Sequence changes in a minibinder against a bacterial SRPBCC family protein

Target, an SRPBCC family protein: MKHIYILFTICLTYNLGYTQMATAKEIAPNVSSKIKIKARVDTVWEYLLEFEKLSEFGSGIVSKSTTKGIGLGALRDVVFKDGTKRSEEVETVVPRFKKVGFKVLTPSKPFSRYYYSFQVNRANELECLVTLKSYYGLHNKKEKNQTKQKVEKELETLLKGLKKHFENQN

Starting minibinder: QWSSPEFREAMLDLLEYLLSMVQRSQQRRQERQDKDGDDDDEEDFNDDTQRRLSEAFELFRELQQQ

The two are predicted to dock like this:
Amino acid sequence: MKHIYILFTICLTYNLGYTQMATAKEIAPNVSSKIKIKARVDTVWEYLLEFEKLSEFGSGIVSKSTTKGIGLGALRDVVFKDGTKRSEEVETVVPRFKKVGFKVLTPSKPFSRYYYSFQVNRANELECLVTLKSYYGLHNKKEKNQTKQKVEKELETLLKGLKKHFENQN
Amino acid sequence: QWSSPEFREAMLDLLEYLLSMVQRSQQRRQERQDKDGDDDDEEDFNDDTQRRLSEAFELFRELQQQ
């Protein structure tokens, strides 16, 4: 069994390595934000997999969220309070690492691409740490600092909403 | 550590994730080649591919730290 894991790893690395991949090079998120939540890691993870709940915990910035499908490849339409709309696809579901990520299919100005992910880690038996990361590209790089500040506020609002959801139920 | 059942299951989960990512990346590349593509779309696809690989390698590093 050990040699099978090694062979799979080598084959996968080889197939990925001949493409445009920069192996060993780390791509940092444009924005990363964290929050500690007084709830068990599994409880928060399971809630994040109910994708329509974005309008619930994210009600500070999201007015409506509808979902089609379950798990990897599910589609989510989001309407923000400012009238902005986007369509998302669940691109990442890795249950062992409690990571779920969303690719925006219809990025709006200023974004040329947008992806974001949640990861839930155990802090202790009663608490977890939620990390929310955004990776994006911009049509106009002169807007880099302004856009980063806007995204920072967005991620912070989502994480605070998630925290309030679980901590106000106690 | 390398022989533990928990480590093997985690490694298999990561390999499954990586295989799914490669298949989706290849499908998206094929769909782009079938359309009148923009040069900006090609750059964004390549940047997304590197981001996907970087996130996958981050999970491998997390597993090794356990």

All structures here are computed, and the effect of each substitution is inferred from those predictions rather than measured.

1. Binding affinity following R51→I, in the binder's second helix, is predicted to be far lower. In the starting design, our first baseline, R51 forms a salt bridge with target E91 and lies against target Y115 and Y135, despite the like charge of target K103 nearby. With isoleucine, the binder has no reliably modelled placement. A short, branched hydrocarbon probably cannot replace arginine's combination of reach and charge, so R51 stays.

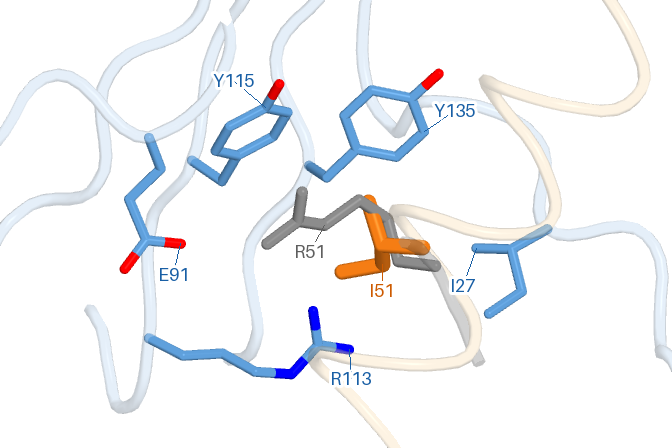
R51→I near target E91, Y115 and Y135, with the old side chain gray, the new one orange and target residues blue. Throughout, dashed lines are the polar contacts of just the one model drawn; some don't hold up in repeat predictions, and the text doesn't count them.

2. Introducing S3→N, L15→S and N46→H keeps the binder's predicted affinity about the same. These residues, in the opening loop, first helix and second helix respectively, have no consistent target contacts in the baseline. Only S15 gains one, with target T9, while binder F57 loses contact with target M21. The changes appear peripheral, and none is kept.

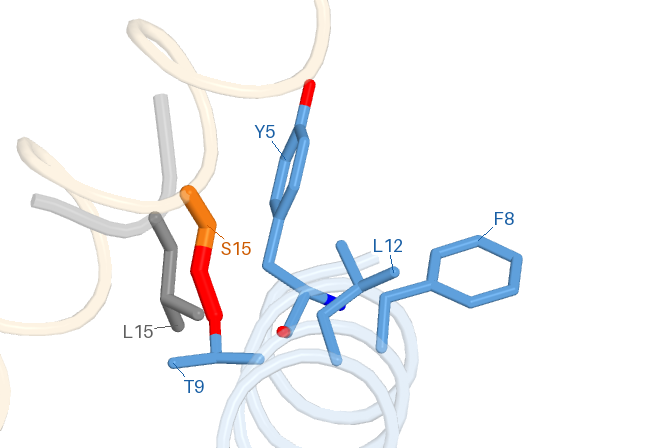
L15→S near target Y5, F8, T9 and L12.

3. It would seem that E55→L, in the second helix, leaves predicted affinity far lower. Binder E55 pairs with target K99, hydrogen-bonds to target Y115 and S117, and rests against target Y115 and Y135. Leucine offers bulk but neither charge nor hydrogen bonds, and the model cannot settle on a complex. This polar patch likely needs a polar partner, so we retain E55.

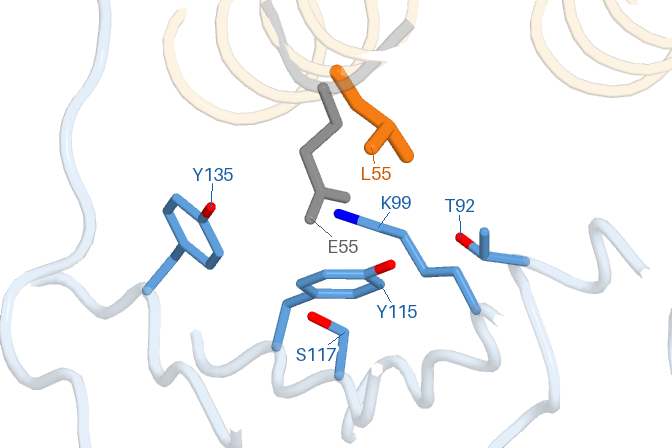
E55→L near target K99, Y115, S117 and Y135.

4. The variant with L14→I in the first helix and D40→E and D44→N in the second shows better predicted binding. Binder I14 touches target F97 as leucine did. E40, one carbon longer than aspartate, gains a hydrogen bond to target H139. N44 gives up a salt bridge to target R113 but hydrogen-bonds to it and to both the side chain and backbone of target S112. The binder shifts, loosening E55 from target Y115 and S117, and L59 from target K99. The added hydrogen bonds may outweigh these losses, though no single substitution can take the credit. All three enter the baseline.

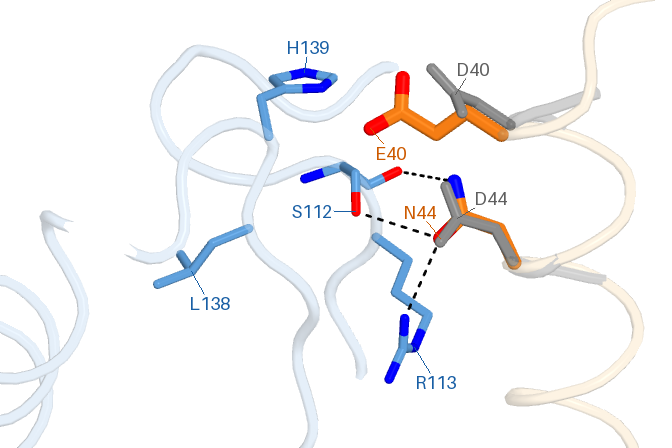
D44→N and D40→E near target S112, R113 and H139.

5. Our model estimates that R24→G with R51→K greatly diminishes binding. In the baseline's first helix, R24 touches target E91 and hydrogen-bonds to its backbone, while R51 bridges to its side chain. The candidate yields no dependable arrangement. Glycine removes a side chain and tends to destabilize helices, and lysine keeps the charge but lacks arginine's flat, hydrogen-bonding tip. Either could be responsible, and both are dropped.

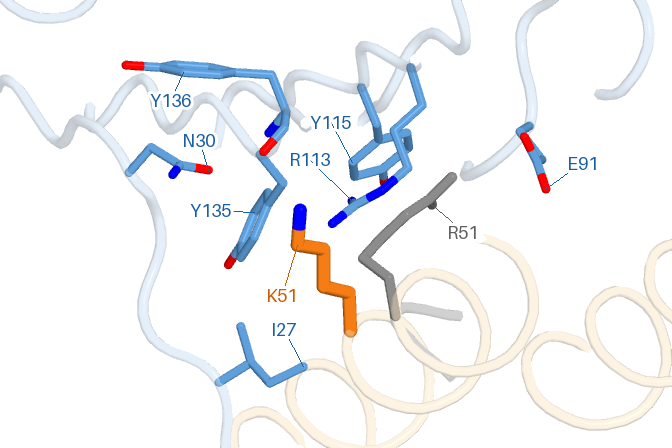
R51→K near target E91, R113, Y115 and Y135.

6. Predicted affinity following V22→K and E62→N turns out lower. In the binder's first helix, position 22 trades contact with target F8 for target N15. In the second, the shorter N62 loses glutamate's hydrogen bond to target Q119. As the binder moves, W2, M11 and I14 pick up contacts with target Y5 or F8, but L59 leaves target V94. The new contacts apparently do not compensate, and the baseline stands.

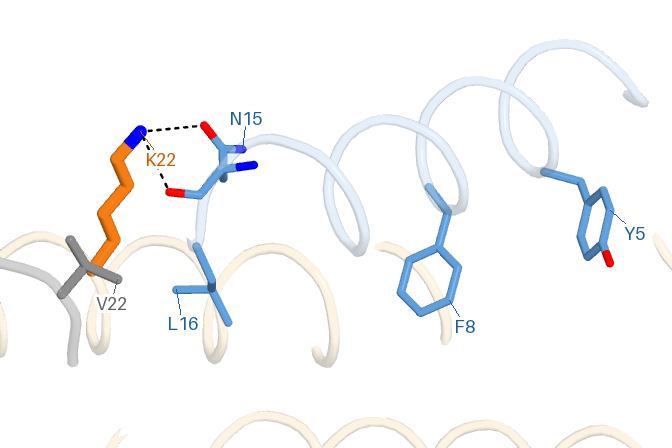
V22→K near target Y5, F8, N15 and L16.

7. Introducing V22→I and Q23→E into the first helix keeps modelled affinity roughly level. The binder shifts and I22 lacks valine's contact with target F8, while position 23 engages the target in neither form. The F8 contact therefore looks dispensable, and neither substitution is adopted.

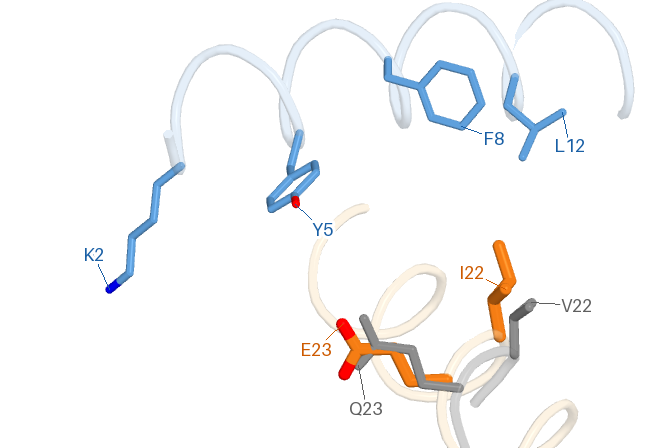
V22→I and Q23→E near target Y5, F8 and L12.

8. It would seem that Q50→R, R51→F and S54→M, all in the second helix, leave predicted affinity far lower. In the baseline, Q50 touches target I27, and S54 nestles against target E26 and I27, hydrogen-bonding to the I27 backbone. The candidate cannot be docked with confidence. Methionine forfeits serine's hydroxyl, and phenylalanine cannot pair with target E91. Losing R51 may be enough, as in candidate 1, so we learn little about the other two positions and keep the baseline.

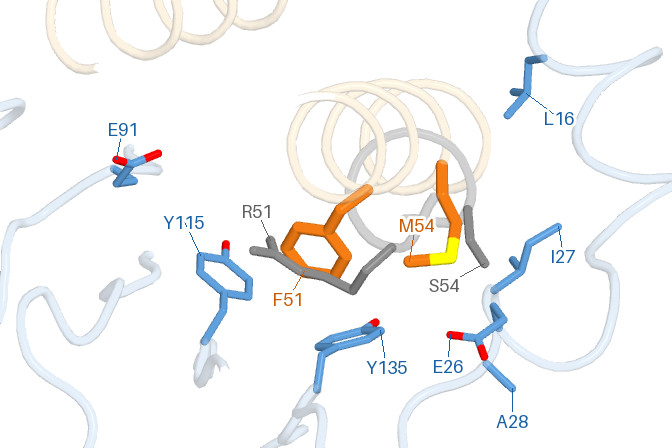
R51→F and S54→M near target E26, I27, E91, Y115 and Y135.

9. The S20→I variant shows essentially unchanged predicted binding. This first-helix serine only grazes target L72, whereas isoleucine packs against it as the binder repositions. Pairing two hydrophobic side chains is chemically reasonable, but brings no clear benefit here, so S20 remains.

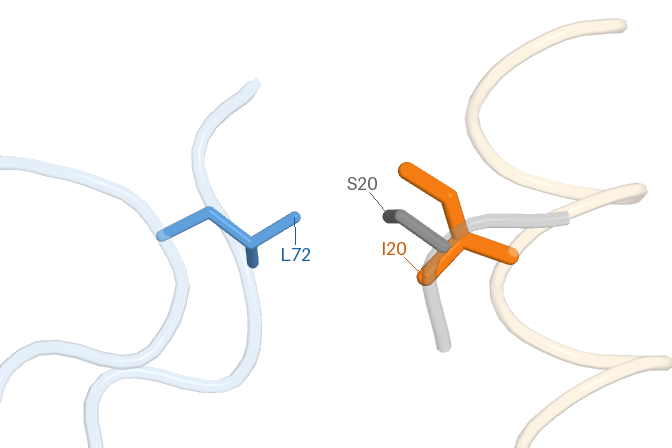
S20→I beside target L72.

10. Our model estimates that D13→E, Y17→M and N44→H together diminish binding. In the binder's first helix, E13 keeps the salt bridge to target R96 and adds packing and a hydrogen bond to its backbone, while M17 covers target T92 and V94 as tyrosine did. H44 still holds the backbone of target S112, but loses the bond to its side chain and all contact with target R113. In the shifted complex, binder R28 and E55 gain contacts, while E40 releases target H139 and L59 leaves target V94. Weakening the network around positions 40 and 44 is a plausible cause, though not an isolated one. We discard all three.

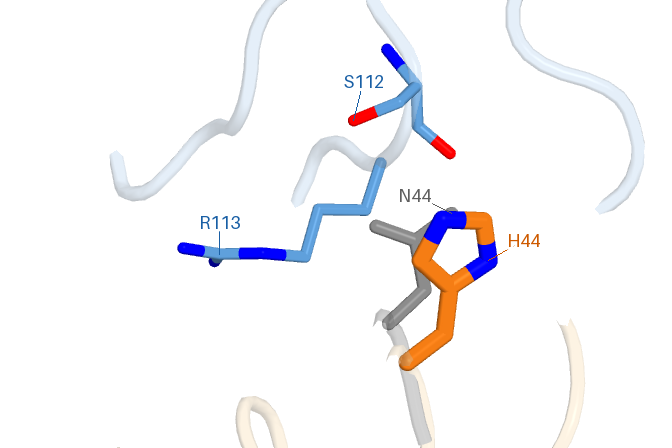
N44→H beside target S112 and R113.

11. Binding affinity following M21→S in the binder's first helix and F60→Y in its second is predicted to be higher. The small S21 sits against target E91, which methionine only brushed. Y60 loses phenylalanine's contact with target L16. The binder resettles, bringing R28 to target L105, L59 to target K99, and E55 into a salt bridge with target K133. Meanwhile, hydrogen bonds from N44 to target R113 and from E55 to target Y115 disappear, as does L59's contact with target V94. Serine may let the helix sit closer, but these mixed changes give no clear explanation. Both substitutions join the baseline.

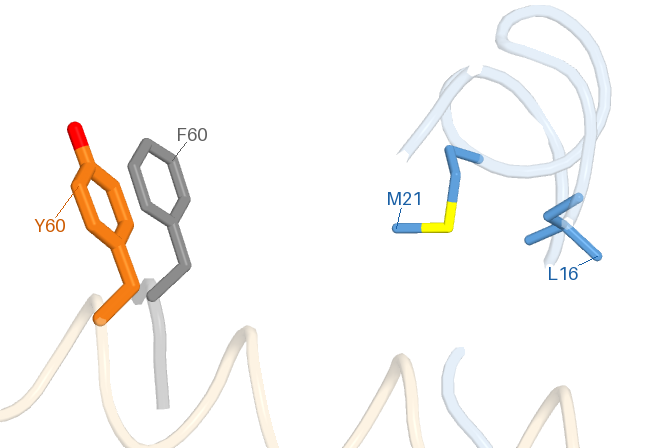
F60→Y near target L16 and M21.

12. Introducing Y17→Q into the first helix raises the binder's predicted affinity. Glutamine preserves tyrosine's packing against target T92 and V94 and adds hydrogen bonds to the backbone of target E91 and V93. Its amide can both donate and accept hydrogen bonds, which suits the exposed backbone of a strand and likely explains the gain. With the accompanying shift, binder R52 packs against target E91 and E55 loses its bridge to target K133. This candidate becomes the baseline.

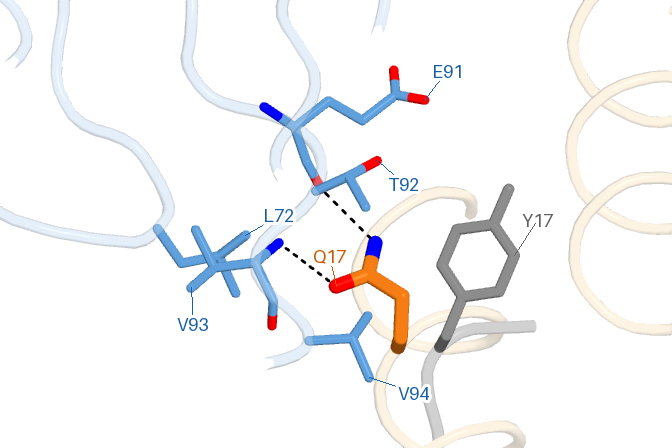
Y17→Q near target E91, T92, V93 and V94.

13. It would seem that R24→F leaves predicted affinity far lower. In the current baseline, this first-helix arginine only skims target L72, G73 and E89. Phenylalanine presses against target E89 and E91, while binder Q17 loses both backbone hydrogen bonds and S21 loses contact with target E91. A rigid, nonpolar ring seems poorly suited to this acidic neighborhood, so R24 stays.

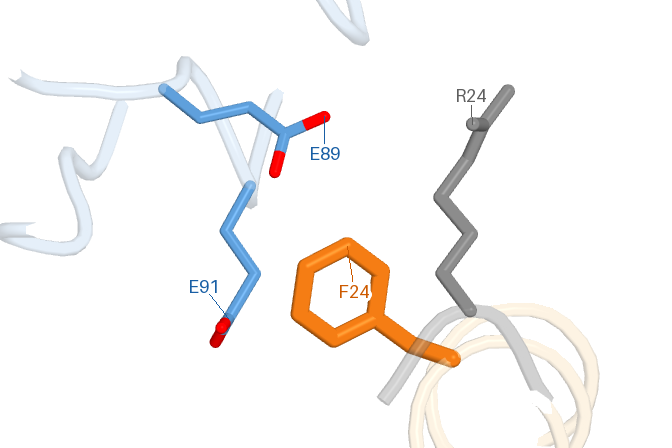
R24→F beside target E89 and E91, with the old binder laid onto the new pose.

14. The D47→A variant shows about the same predicted binding. In the second helix, alanine still touches target R113 but cannot form aspartate's salt bridge. The binder adjusts and N44 regains its hydrogen bond to that arginine, perhaps offsetting the loss. This salt bridge appears optional, but the baseline is unchanged.

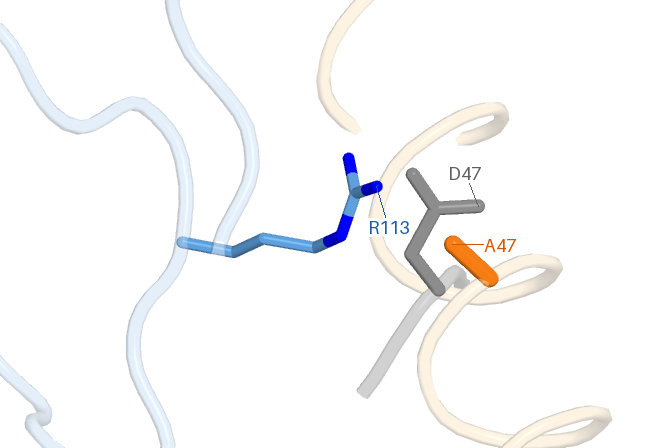
D47→A beside target R113.

15. Our model estimates that L15→A, R24→F and E62→Q sharply diminish binding. Binder position 15 still has no regular partner, and Q62 preserves the hydrogen bond to target Q119. This time F24 lies on target L72 and G73. In the shifted complex, binder R28 stops packing against target E89 and R52 approaches the like-charged target K103, although N44 bonds to target R113 again. F24 is the likely cause, given candidate 13, but the disrupted contacts differ, so no one lost bond explains both results. Nothing is carried forward.

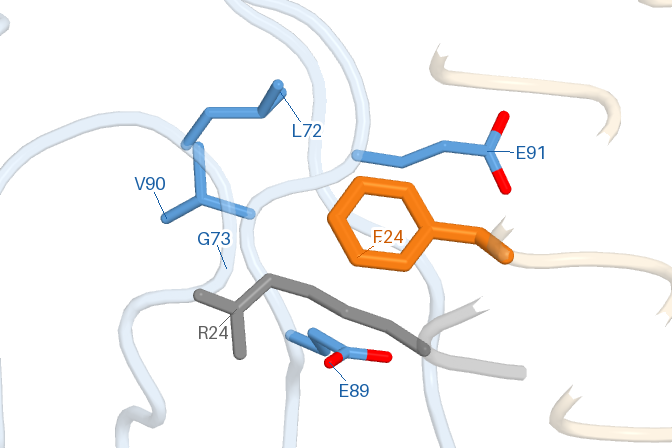
R24→F near target L72, G73, E89 and E91.

16. Predicted affinity following E9→K turns out about the same. This first-helix glutamate forms a salt bridge with target R96, whereas lysine hardly reaches that residue. Charge reversal may be tolerated because the flexible lysine can turn away while binder D13 remains available to R96. We keep E9.

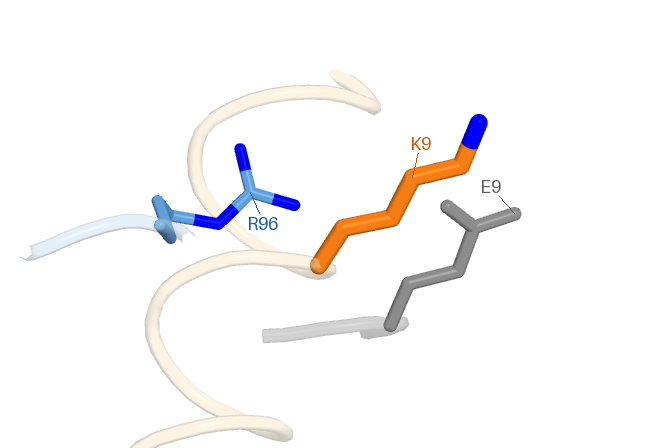
E9→K beside target R96.

The best design is candidate 12, which carries L14→I, Y17→Q, M21→S, D40→E, D44→N and F60→Y. It has a confidently modelled interface and far better predicted binding than the start.

Final minibinder: QWSSPEFREAMLDILEQLLSSVQRSQQRRQERQDKDGDDEDEENFNDDTQRRLSEAFELYRELQQQ

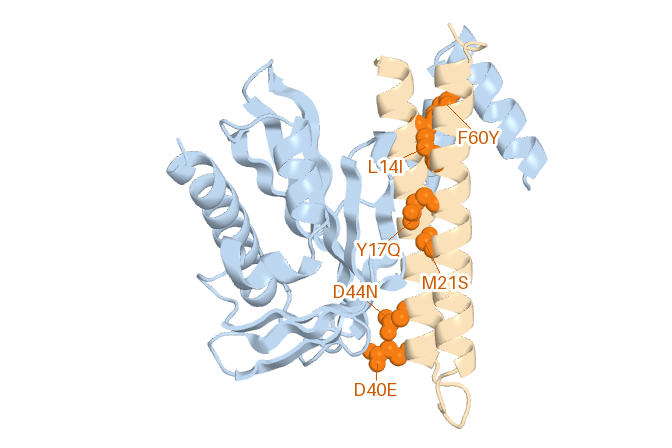
The final complex, with the target pale blue, the binder pale orange and side chains that differ from the start as orange spheres.

The predictions favor a binder that meets this target's strands with long, polar side chains. The clearest preferences are arginine at binder position 51, spanning target E91, Y115 and Y135, and glutamate at 55, engaging target K99 and those tyrosines. Glutamine at 17 is favored for bonding to the target backbone at E91 and V93. Support for N44 against target S112 and R113, E40 near target H139, and a small S21 beside target E91 is less direct, because each arrived with other substitutions. Binder I14, L59 and L63 supply hydrophobic packing around target F97, though the need for it is untested.

The predictions disfavor isoleucine at binder position 51, leucine at 55 and phenylalanine at 24, where arginine is the safer choice. They tolerate losing the salt bridge from either binder E9 or D47, and give no clear reward for added hydrophobic contact at position 20.